Fitting a minibinder to a Bacillales helicase

A tyrosine stands out in a loop near the start of the target chain, next to a lysine, offering both a flat ring to lean on and a chance to hydrogen bond. The target is a DEAD/DEAH box DNA/RNA helicase from Bacillales, or possibly one domain of it, and the binder is an 82-residue miniprotein.

Target sequence: MYGYKTKYNTCPIFVTYHKHDEVESSINYGDEFLSSSIFKWYTRSNRTLRSEEVKKIIAAVENDINIHIFVKKDDDEGGDFYYLGEANPDQASVEQTLMQGKDNKEVPVVCMDIILKAPVEQKLYHYIKASI

Starting binder: SLEEEVRRVVRETLRANGIPPEFRNVRVNGRLGPGSPDSDFAAFIAAALASLIRRYGPTASPAELREKVEALMLRLIREELQ

The two are predicted to dock like this:
């Protein structure tokens, strides 16, 4: 499974940190660390604040849903993801926005800050962030 | 089968994290195999297992960790088969 899904009171999120992005893009469209404890994260395409998938994640604490963050530096690392631990959404950070889809058409997405219960260890944090 | 896939995920995750007191970099195989659809259930097992390893690995004996993993595995298999 790539991406995320909510079931069994659990939402595992799998992210490849360095995606194949077009060099011409002037806008950063990627999930990214804002700090070793804060991971800015975007939903799949065609999601709004009304999407049931999104509402579950936003209300994860109220719904007793455990969020787990798994990150791989890039696709060249094989199939293994680093487990970064449990996390909660920062509800104040939630924003519906647009992402460029196919043919440069914009599609709705939701972004939010995901707050890790414990910071990523500094060596791993800098390793994941380092350019490829 | 689903049970075989779950057992495989558990074995691979335990093997990848062979130093329990040093679980800083717990690794989970989330790979989608070519020609074989990944099970969403395998991803949930991986998350639950990683959480158990991180929480109990530094302090639990290998036998205690095994018991917790087996109990989790059985519960999640029962829930999926409903």
């Amino acid at each position: 499974m790539y991406g995320y899904k909510t079931k069994y009171n659990t939402c595992p999120i799998f992210v490849t940190y360095h995606k194949h992005d077009e060099v011409e893009s002037s806008i950063n469209y990627g999930d990214e660390f804002l700090s070793s404890s804060i991971f800015k994260w975007y939903t799949r395409s065609n999601r709004t604040l009304r999407s049931e998938e999104v509402k579950k994640i936003i209300a994860a604490v109220e719904n007793d849903i455990n969020i787990h963050i798994f990150v791989k530096k890039d696709d060249d690392e094989g199939g293994d993801f680093y487990y970064l631990g449990e996390a909660n959404p920062d509800q104040a950070s939630v924003e519906q926005t647009l992402m460029q889809g196919k043919d440069n058409k914009e599609v709705p997405v939701v972004c939010m800050d995901i707050i890790l219960k414990a910071p990523v260890e500094q060596k791993l944090y800098h390793y994941i962030k380092a350019s490829i | 089968s689903l049970e075989e896939e779950v057992r495989r995920v558990v074995r691979e995750t335990l093997r990848a994290n062979g130093i329990p007191p040093e679980f800083r970099n717990v690794r989970v195989n989330g790979r989608l195999g070519p020609g074989s659809p990944d099970s969403d259930f395998a991803a949930f097992i991986a998350a639950a297992l990683a959480s158990l390893i991180r929480r109990y690995g530094p302090t639990a004996s290998p036998a205690e960790l095994r018991e917790k993993v087996e109990a989790l595995m059985l519960r999640l298999i029962r829930e999926e088969l409903q």

That tyrosine is the target's Tyr8. At the outset, binder Glu80 hydrogen bonds to it and forms a salt bridge with target Lys7. The binder's second helix lays Phe44 against the same loop, then sets Ala43, Ala47 and Ala50 against a patch of target rings: Phe14, His68, Phe70 and Tyr83.

All structures and outcomes here come from comparing computer predictions, and none is measured. Every change is made in the binder, and each variant is judged against the template, the best design up to that point.

Do Phe41Val and Glu80Met bring a gain, a loss or no change? A large predicted loss. Phe41, in the second helix, only grazes target Tyr8, while Glu80, in the third, makes the polar links to Lys7 and Tyr8. Methionine cannot form a salt bridge, and valine has less reach than a ring. Either could matter, but the variant has no reliable pose to inspect.

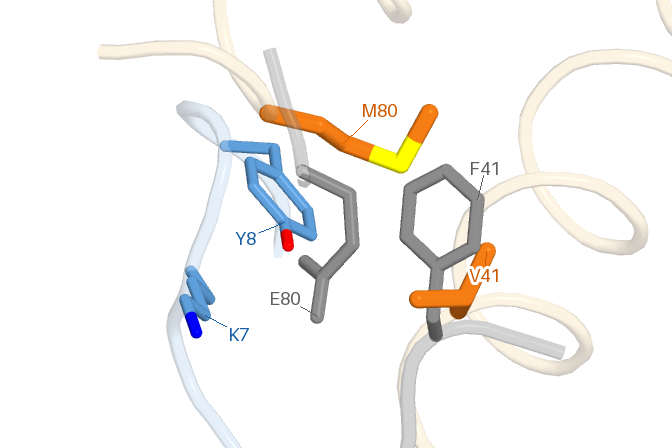
Glu80Met and Phe41Val near target Lys7 and Tyr8, with old side chains in gray, new ones in orange and target residues in blue. The close-ups each come from a single predicted structure, whose polar contacts are dashed; some don't hold up in repeat predictions, and the text doesn't count them.

Would you expect Phe41Ile and Glu79Gln to loosen the binder's hold? Yes, the modelled hold loosens sharply. Both original residues just brush target Tyr8, and the variant finds no convincing placement. Such light contacts explain little. Position 41 may need its ring to support the binder's own fold, though the lost charge at 79 could also contribute.

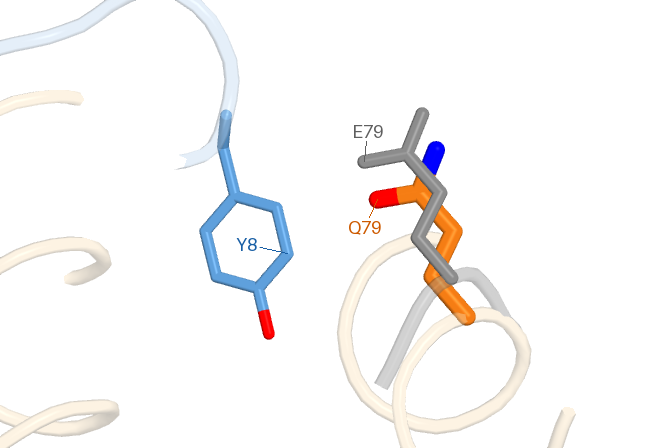
Glu79Gln beside target Tyr8.

Are Ala43Phe and Ala50Val expected to increase affinity? No, a large decrease is expected. In the template's second helix, Ala43 rests on target Phe14 and Ala50 on Phe70 and Tyr83. The variant's pose is uncertain, but alanines lying this close to rings probably leave little room for anything bulkier.

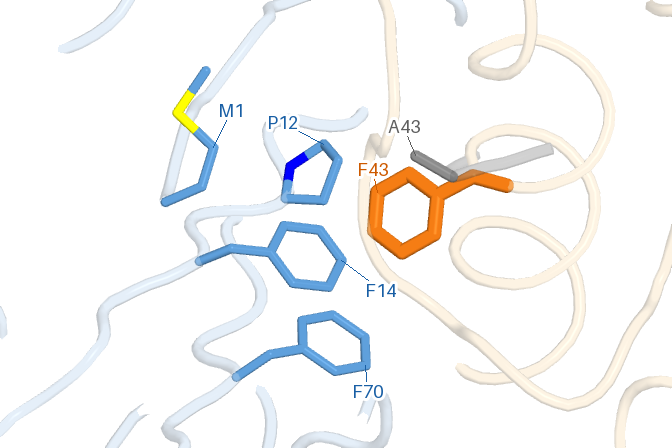
Ala43Phe among target Met1, Pro12, Phe14 and Phe70.

Would Leu32Gln and Asp38Glu leave the binder binding any differently? Yes, it is predicted to bind more weakly, and with no dependable pose. Leu32, in the long loop before the second helix, skims target Met1 and Tyr2, while Asp38 has no steady partner. A polar amide may suit that oily edge poorly, but the contacts are too slight to say.

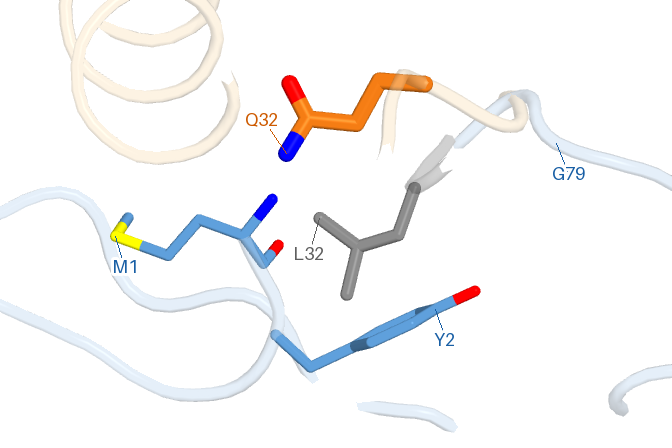
Leu32Gln near target Met1, Tyr2 and Gly79, with the variant laid onto the earlier design's pose.

Could Pro21Gly, Asn29Pro and Gly30Ile give the binder a tighter hold? Yes, the computed hold is tighter, and this variant becomes the template. All three sit in the long loop. Position 21 stays clear of the target, Pro29 comes within reach of target Gly79 and Asp80, and Ile30 makes a backbone hydrogen bond with Gly79, where Gly30 only brushed Met1 and Phe81.

The pose shifts as well. Binder Asn25 gains a hydrogen bond to target Glu121 and Gly33 a backbone bond to Met1, while the second helix gives up some packing. Proline and isoleucine both restrict a backbone, so they may steady the loop against the target.

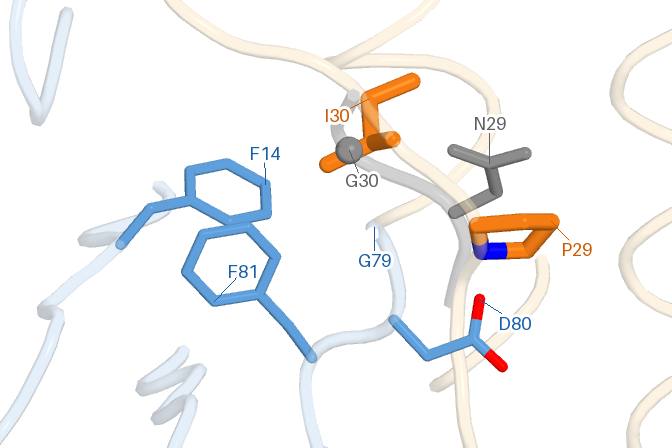
Gly30Ile and Asn29Pro near target Phe14, Gly79, Asp80 and Phe81.

Is it a gain, a loss or no change from Asn25Ala and Ser39Gly? A large predicted gain, and both changes are kept. Loop residue Asn25 hydrogen bonds to target Glu121, and alanine keeps a link to it through the backbone while packing against Tyr82. Binder Phe23 also settles onto target Tyr82, Lys123 and Leu124, although a salt bridge from Arg27 to target Asp80 disappears. A smaller residue at 25 plausibly lets the loop sit closer. Position 39 has no steady contact, but an indirect contribution cannot be excluded.

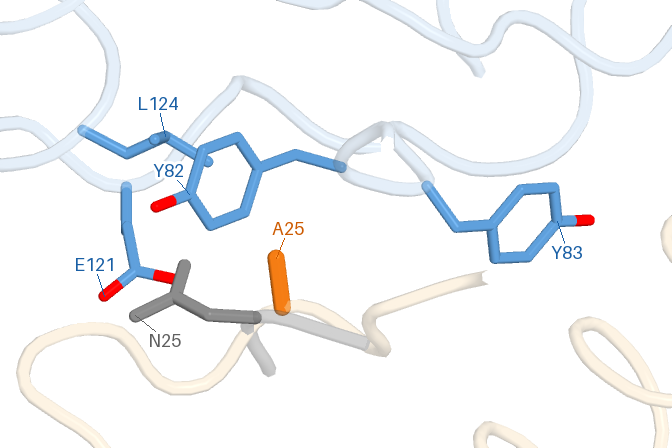
Asn25Ala beside target Tyr82, Tyr83, Glu121 and Leu124.

Should we expect Ala47Trp and Arg54Thr to loosen the hold? Yes, considerably, according to the prediction. In the second helix, Ala47 fits against target Pro12, His68 and Phe70. Tryptophan trades Pro12 for Thr10 and adds a hydrogen bond to His68. Arg54 lies along target Tyr83 and Gly85 and bonds to the Leu84 backbone, whereas threonine hardly reaches Tyr83. Binder Val26 loses its packing on Tyr83 too. Crowding at 47, lost coverage at 54, or both may outweigh the new bond.

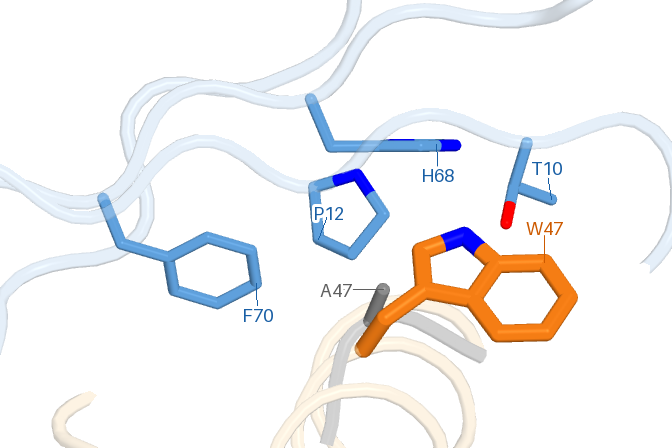
Ala47Trp with target Thr10, Pro12, His68 and Phe70.

Are Leu14Lys, Ala25Gln and Phe44Glu expected to raise affinity? No, a steep drop is expected, and no trustworthy pose emerges. Leu14, in the first helix, has no steady target contact. Glutamine adds bulk where Ala25 meets target Tyr82, and glutamate replaces a ring that spans target Lys5 through Tyr8, plus Thr10 and Pro12. Despite the nearby lysines, a charge is probably a poor substitute for that broad surface, though the blame cannot be divided.

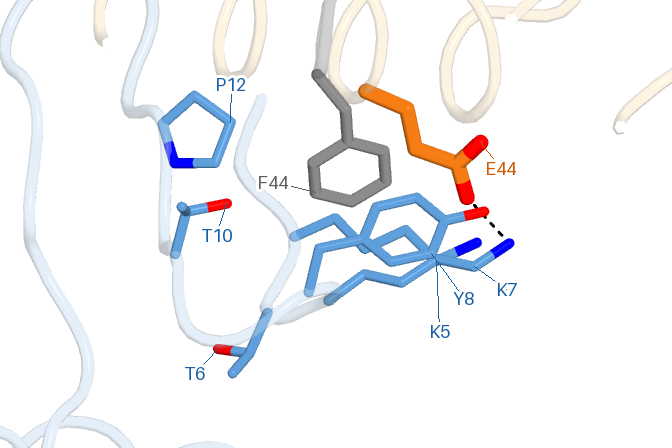
Phe44Glu with target Lys5, Thr6, Lys7, Tyr8, Thr10 and Pro12.

Would Phe23Trp and Leu32Glu make any difference to binding? Yes, predicted binding is much weaker. Phe23 nestles against target Tyr82, Lys123, Leu124 and Tyr127, but tryptophan holds none of these contacts, and neighbouring Arg24 loses its backbone bond to target Glu121. The larger ring may not fit. Farther along the loop, Glu32 gives up leucine's faint contact with target Met1.

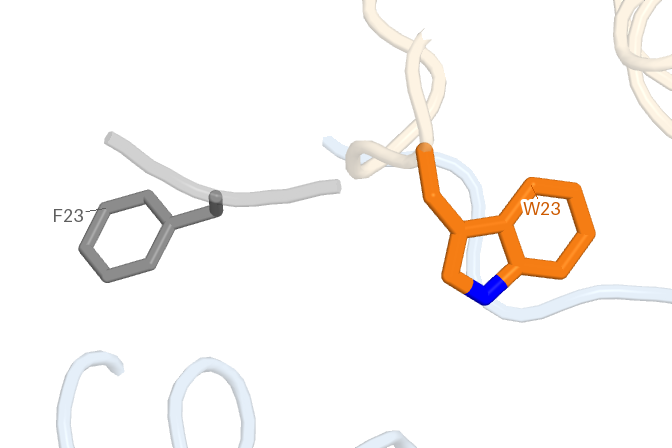
Phe23Trp, with the old binder laid onto the new pose.

Could Glu12Arg and Arg54Phe tighten the hold? Yes, the modelled hold tightens, and the pair joins the template. Position 12, in the first helix, stays off the interface. Phe54 gives up arginine's contacts with target Leu84 and Gly85 but still packs on Tyr83. Elsewhere, binder Leu32 and Pro34 pick up target Phe14 and Tyr2, while a few other contacts fade. Arginine and phenylalanine can both cover a tyrosine ring, which threonine could not, so reach may matter more here than the hydrogen bond. The charge reversal at 12 may also play a part.

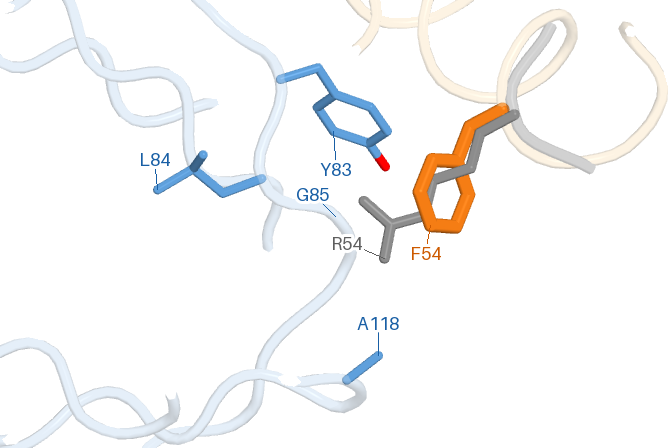
Arg54Phe near target Tyr83, Leu84, Gly85 and Ala118.

Gain, loss or no change from Phe44Tyr and Ala48Glu? Essentially no change is predicted, so the template stands. Tyrosine keeps target Lys7 and Tyr8 and adds Thr10, but leaves Met1, Lys5 and Pro12. One helical turn away, Glu48 hydrogen bonds to Thr10, where alanine had no steady partner. The contacts gained and lost appear to cancel.

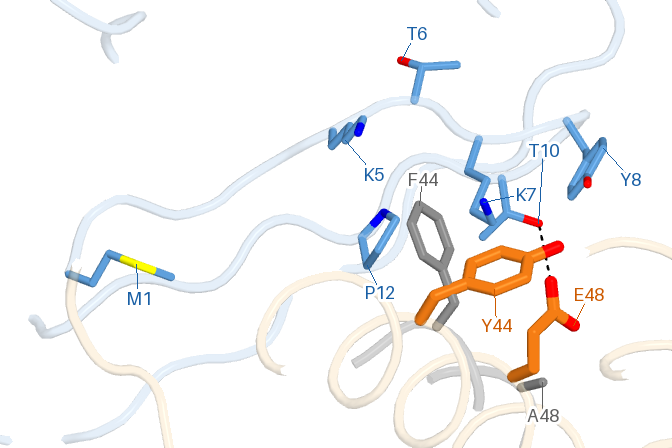
Phe44Tyr and Ala48Glu by target Met1, Lys5, Lys7, Tyr8, Thr10 and Pro12.

Would you expect Arg31Glu, together with Phe44Tyr and Ala48Glu, to loosen the hold? Yes, the computed hold loosens. Tyr44 and Glu48 make the same contacts as in the previous variant, so the comparison singles out Arg31Glu. In the loop, Arg31 lies against target Glu77 and hydrogen bonds to its backbone, while glutamate makes no lasting contact. It cannot donate that bond, and the target's acidic loop probably repels it.

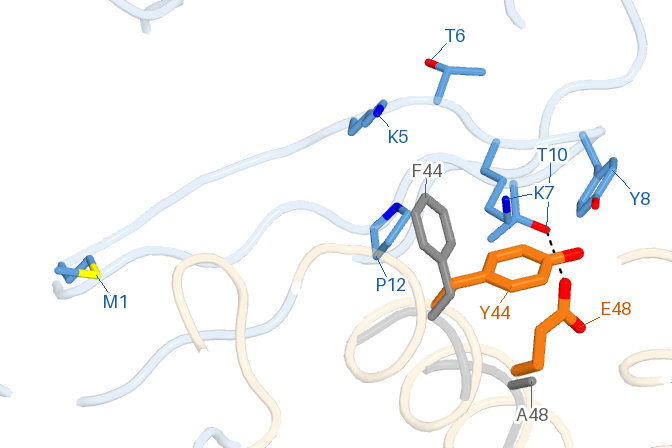
Phe44Tyr and Ala48Glu with target Met1, Lys5, Lys7, Tyr8, Thr10 and Pro12.

Are Ala42Ile and Phe44Tyr expected to increase affinity? Yes, an increase is expected, and both are carried forward. Tyr44 concentrates on target Tyr8 and Thr10, a narrower footprint than phenylalanine's. Binder Val26 regains target Tyr83, and Pro34 moves from Tyr2 to Gly3 and Tyr4. Position 42 has no steady target contact before or after, so isoleucine might help by bracing the second helix within the binder. Tyrosine brought no gain with its earlier partners, and neither change can claim the credit alone.

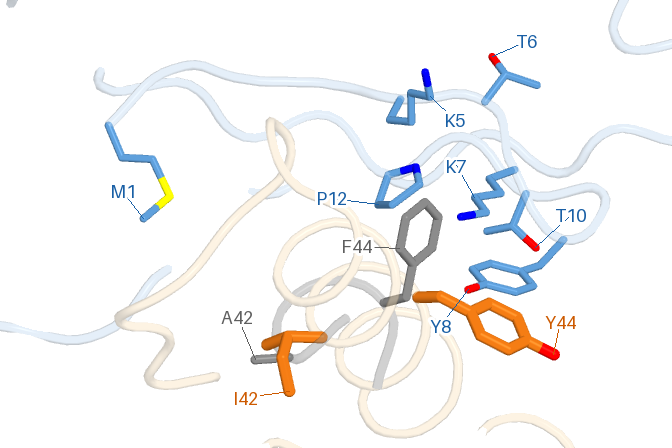
Phe44Tyr and Ala42Ile near target Met1, Lys5, Lys7, Tyr8, Thr10 and Pro12.

Would Val26Thr and Ile30Gly alter how the binder holds on? Yes, its predicted hold is far weaker. Thr26 preserves valine's packing and backbone bond with target Tyr83. Ile30, by now, packs against target Met1, Phe14 and Phe81, and glycine exchanges all that for backbone bonds to Tyr2 and Gly79. Emptying this hydrophobic spot and freeing the loop is the likelier cause, although a polar hydroxyl at 26 may carry its own cost.

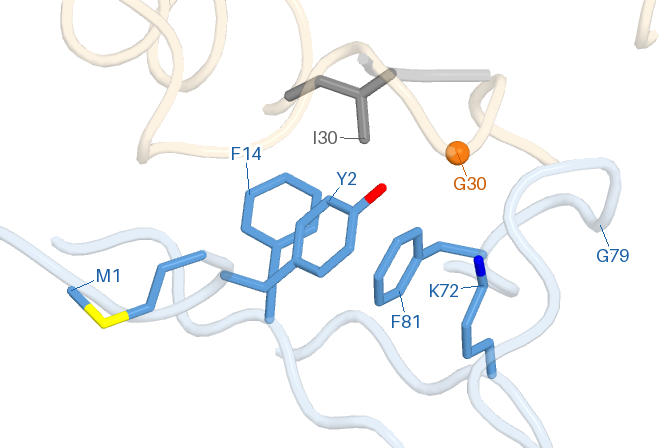
Ile30Gly among target Met1, Tyr2, Phe14, Lys72, Gly79 and Phe81.

Could Gly33Phe, Tyr44His and Arg55Glu give a tighter grip? No, the modelled grip stays similar, and the template is retained. Where Gly33 grazes target Met1, phenylalanine packs on Tyr2 and Phe14. His44 keeps Tyr8 but loses Thr10, and position 55 remains out of contact. Binder Asp40 gains salt bridges to target Lys5 and Lys7, while Ile30 and Pro34 shed some packing. It looks like an even trade, and suggests that a smaller ring can serve at 44.

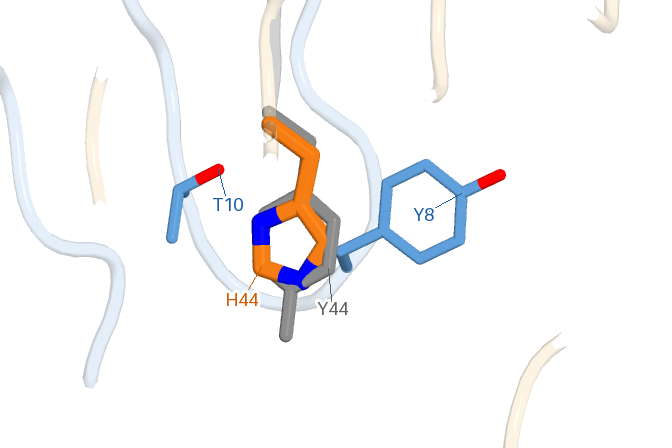
Tyr44His beside target Tyr8 and Thr10.

Do Ala16Glu, Glu22Arg and Arg31Lys add up to a gain, a loss or no change? A predicted loss. In the loop, Arg22 packs on target Tyr127, where glutamate only brushed Glu121 and Lys123, and position 31 just skims Met1 with either side chain. Ala16 has no steady contact, but Glu16 brings a negative charge from the first helix close to target Asp80. That repulsion is a plausible cause.

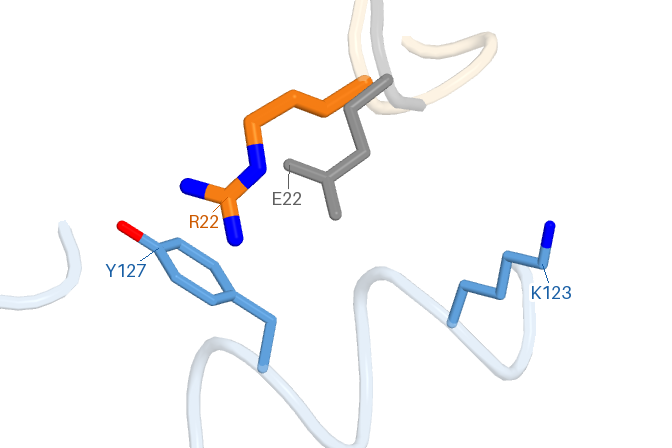
Glu22Arg near target Lys123 and Tyr127.

Would you expect Phe41Leu, Ala43Asp and Glu80Phe to loosen the hold? Yes, it loosens greatly in the prediction. Leu41 and Phe80 both still pack on target Tyr8, but Glu80's hydrogen bond to it is gone. Ala43 sits against target Pro12 and Phe14, and aspartate keeps only Phe14, pressing a charge onto a nonpolar ring, which is usually costly. Binder Asp40 again gains salt bridges to target Lys5 and Lys7, evidently without making up the difference.

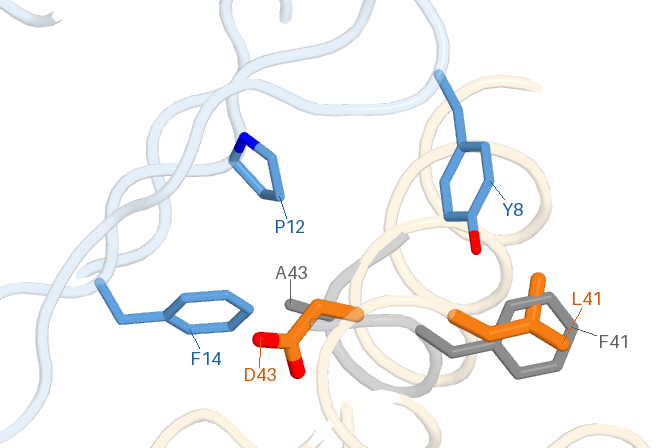
Ala43Asp and Phe41Leu near target Tyr8, Pro12 and Phe14.

Are Phe23Leu, Arg27Val and Pro29Asp expected to improve affinity? No, a large decrease is expected. Leucine loses Phe23's whole set of contacts, valine loses Arg27's packing on target Tyr82, and Arg24's backbone bond to target Glu121 goes as well. Asp29, like proline, only grazes target Asp80, but now with a matching charge. With both leucine and tryptophan falling out of contact, position 23 seems to need phenylalanine's size and shape.

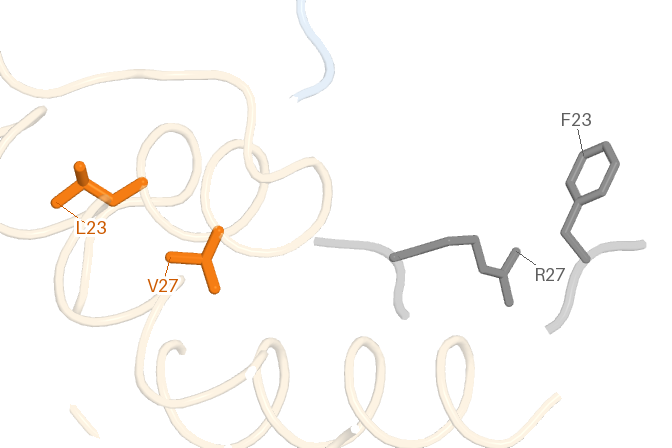
Phe23Leu and Arg27Val, with the old binder laid onto the new pose.

Would Ala25Asn and Tyr44Phe, both returns to starting residues, change the binding? Yes, it is computed to be much weaker. Phe44 leaves target Thr10 and spreads back over Met1, Lys5, Lys7 and Pro12 as well as Tyr8. Asn25 brushes nearly the same residues as alanine, yet Arg24 loses its backbone bond to target Glu121, and Pro34 lets go of target Gly3 and Tyr4. The contacts do not settle the cause, but the pattern fits the earlier hints that position 25 prefers a small side chain.

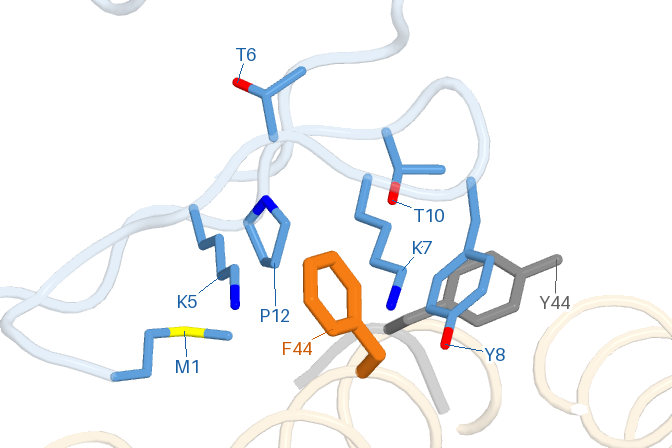
Tyr44Phe with target Met1, Lys5, Lys7, Tyr8, Thr10 and Pro12.

The best design overall is therefore the template that took in Ala42Ile and Phe44Tyr, on top of Pro21Gly, Asn29Pro, Gly30Ile, Asn25Ala, Ser39Gly, Glu12Arg and Arg54Phe. Its predicted binding is far stronger than the starting binder's, and its interface is modelled with confidence.

Final binder: SLEEEVRRVVRRTLRANGIPGEFRAVRVPIRLGPGSPDGDFIAYIAAALASLIFRYGPTASPAELREKVEALMLRLIREELQ

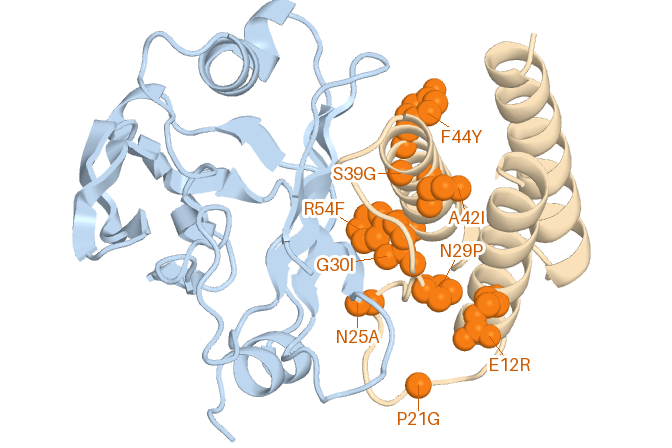
The whole final complex, with the target in pale blue, the binder in pale orange and side chains that differ from the start as orange spheres.

What does this target want? The predictions favor a binder loop that lies closely along it, with backbone hydrogen bonds from Arg24, Val26 and Val28 to target Glu121, Tyr83 and Phe81. That loop does best with phenylalanine at 23 against target Tyr82, Lys123, Leu124 and Tyr127, alanine at 25, a long side chain at 27 against Tyr82, and a branched hydrophobic residue at 30 against Met1, Phe14 and Phe81.

On the binder's second helix, they favor alanines at 43, 47 and 50, facing target Phe14, His68, Phe70 and Tyr83, and a side chain at 54 large enough to cover Tyr83. Around target Tyr8, they favor rings at binder positions 41 and 44 and a hydrogen-bonding glutamate at 80.

Most of these preferences are inferred from changes made together. With that caution, the predictions argue against bulk at the close-fitting alanines, charge at 43 or 44, polar residues at 32, and acidic side chains near target Glu77 and Asp80. They also give little reason to trade a snug nonpolar contact for an extra hydrogen bond.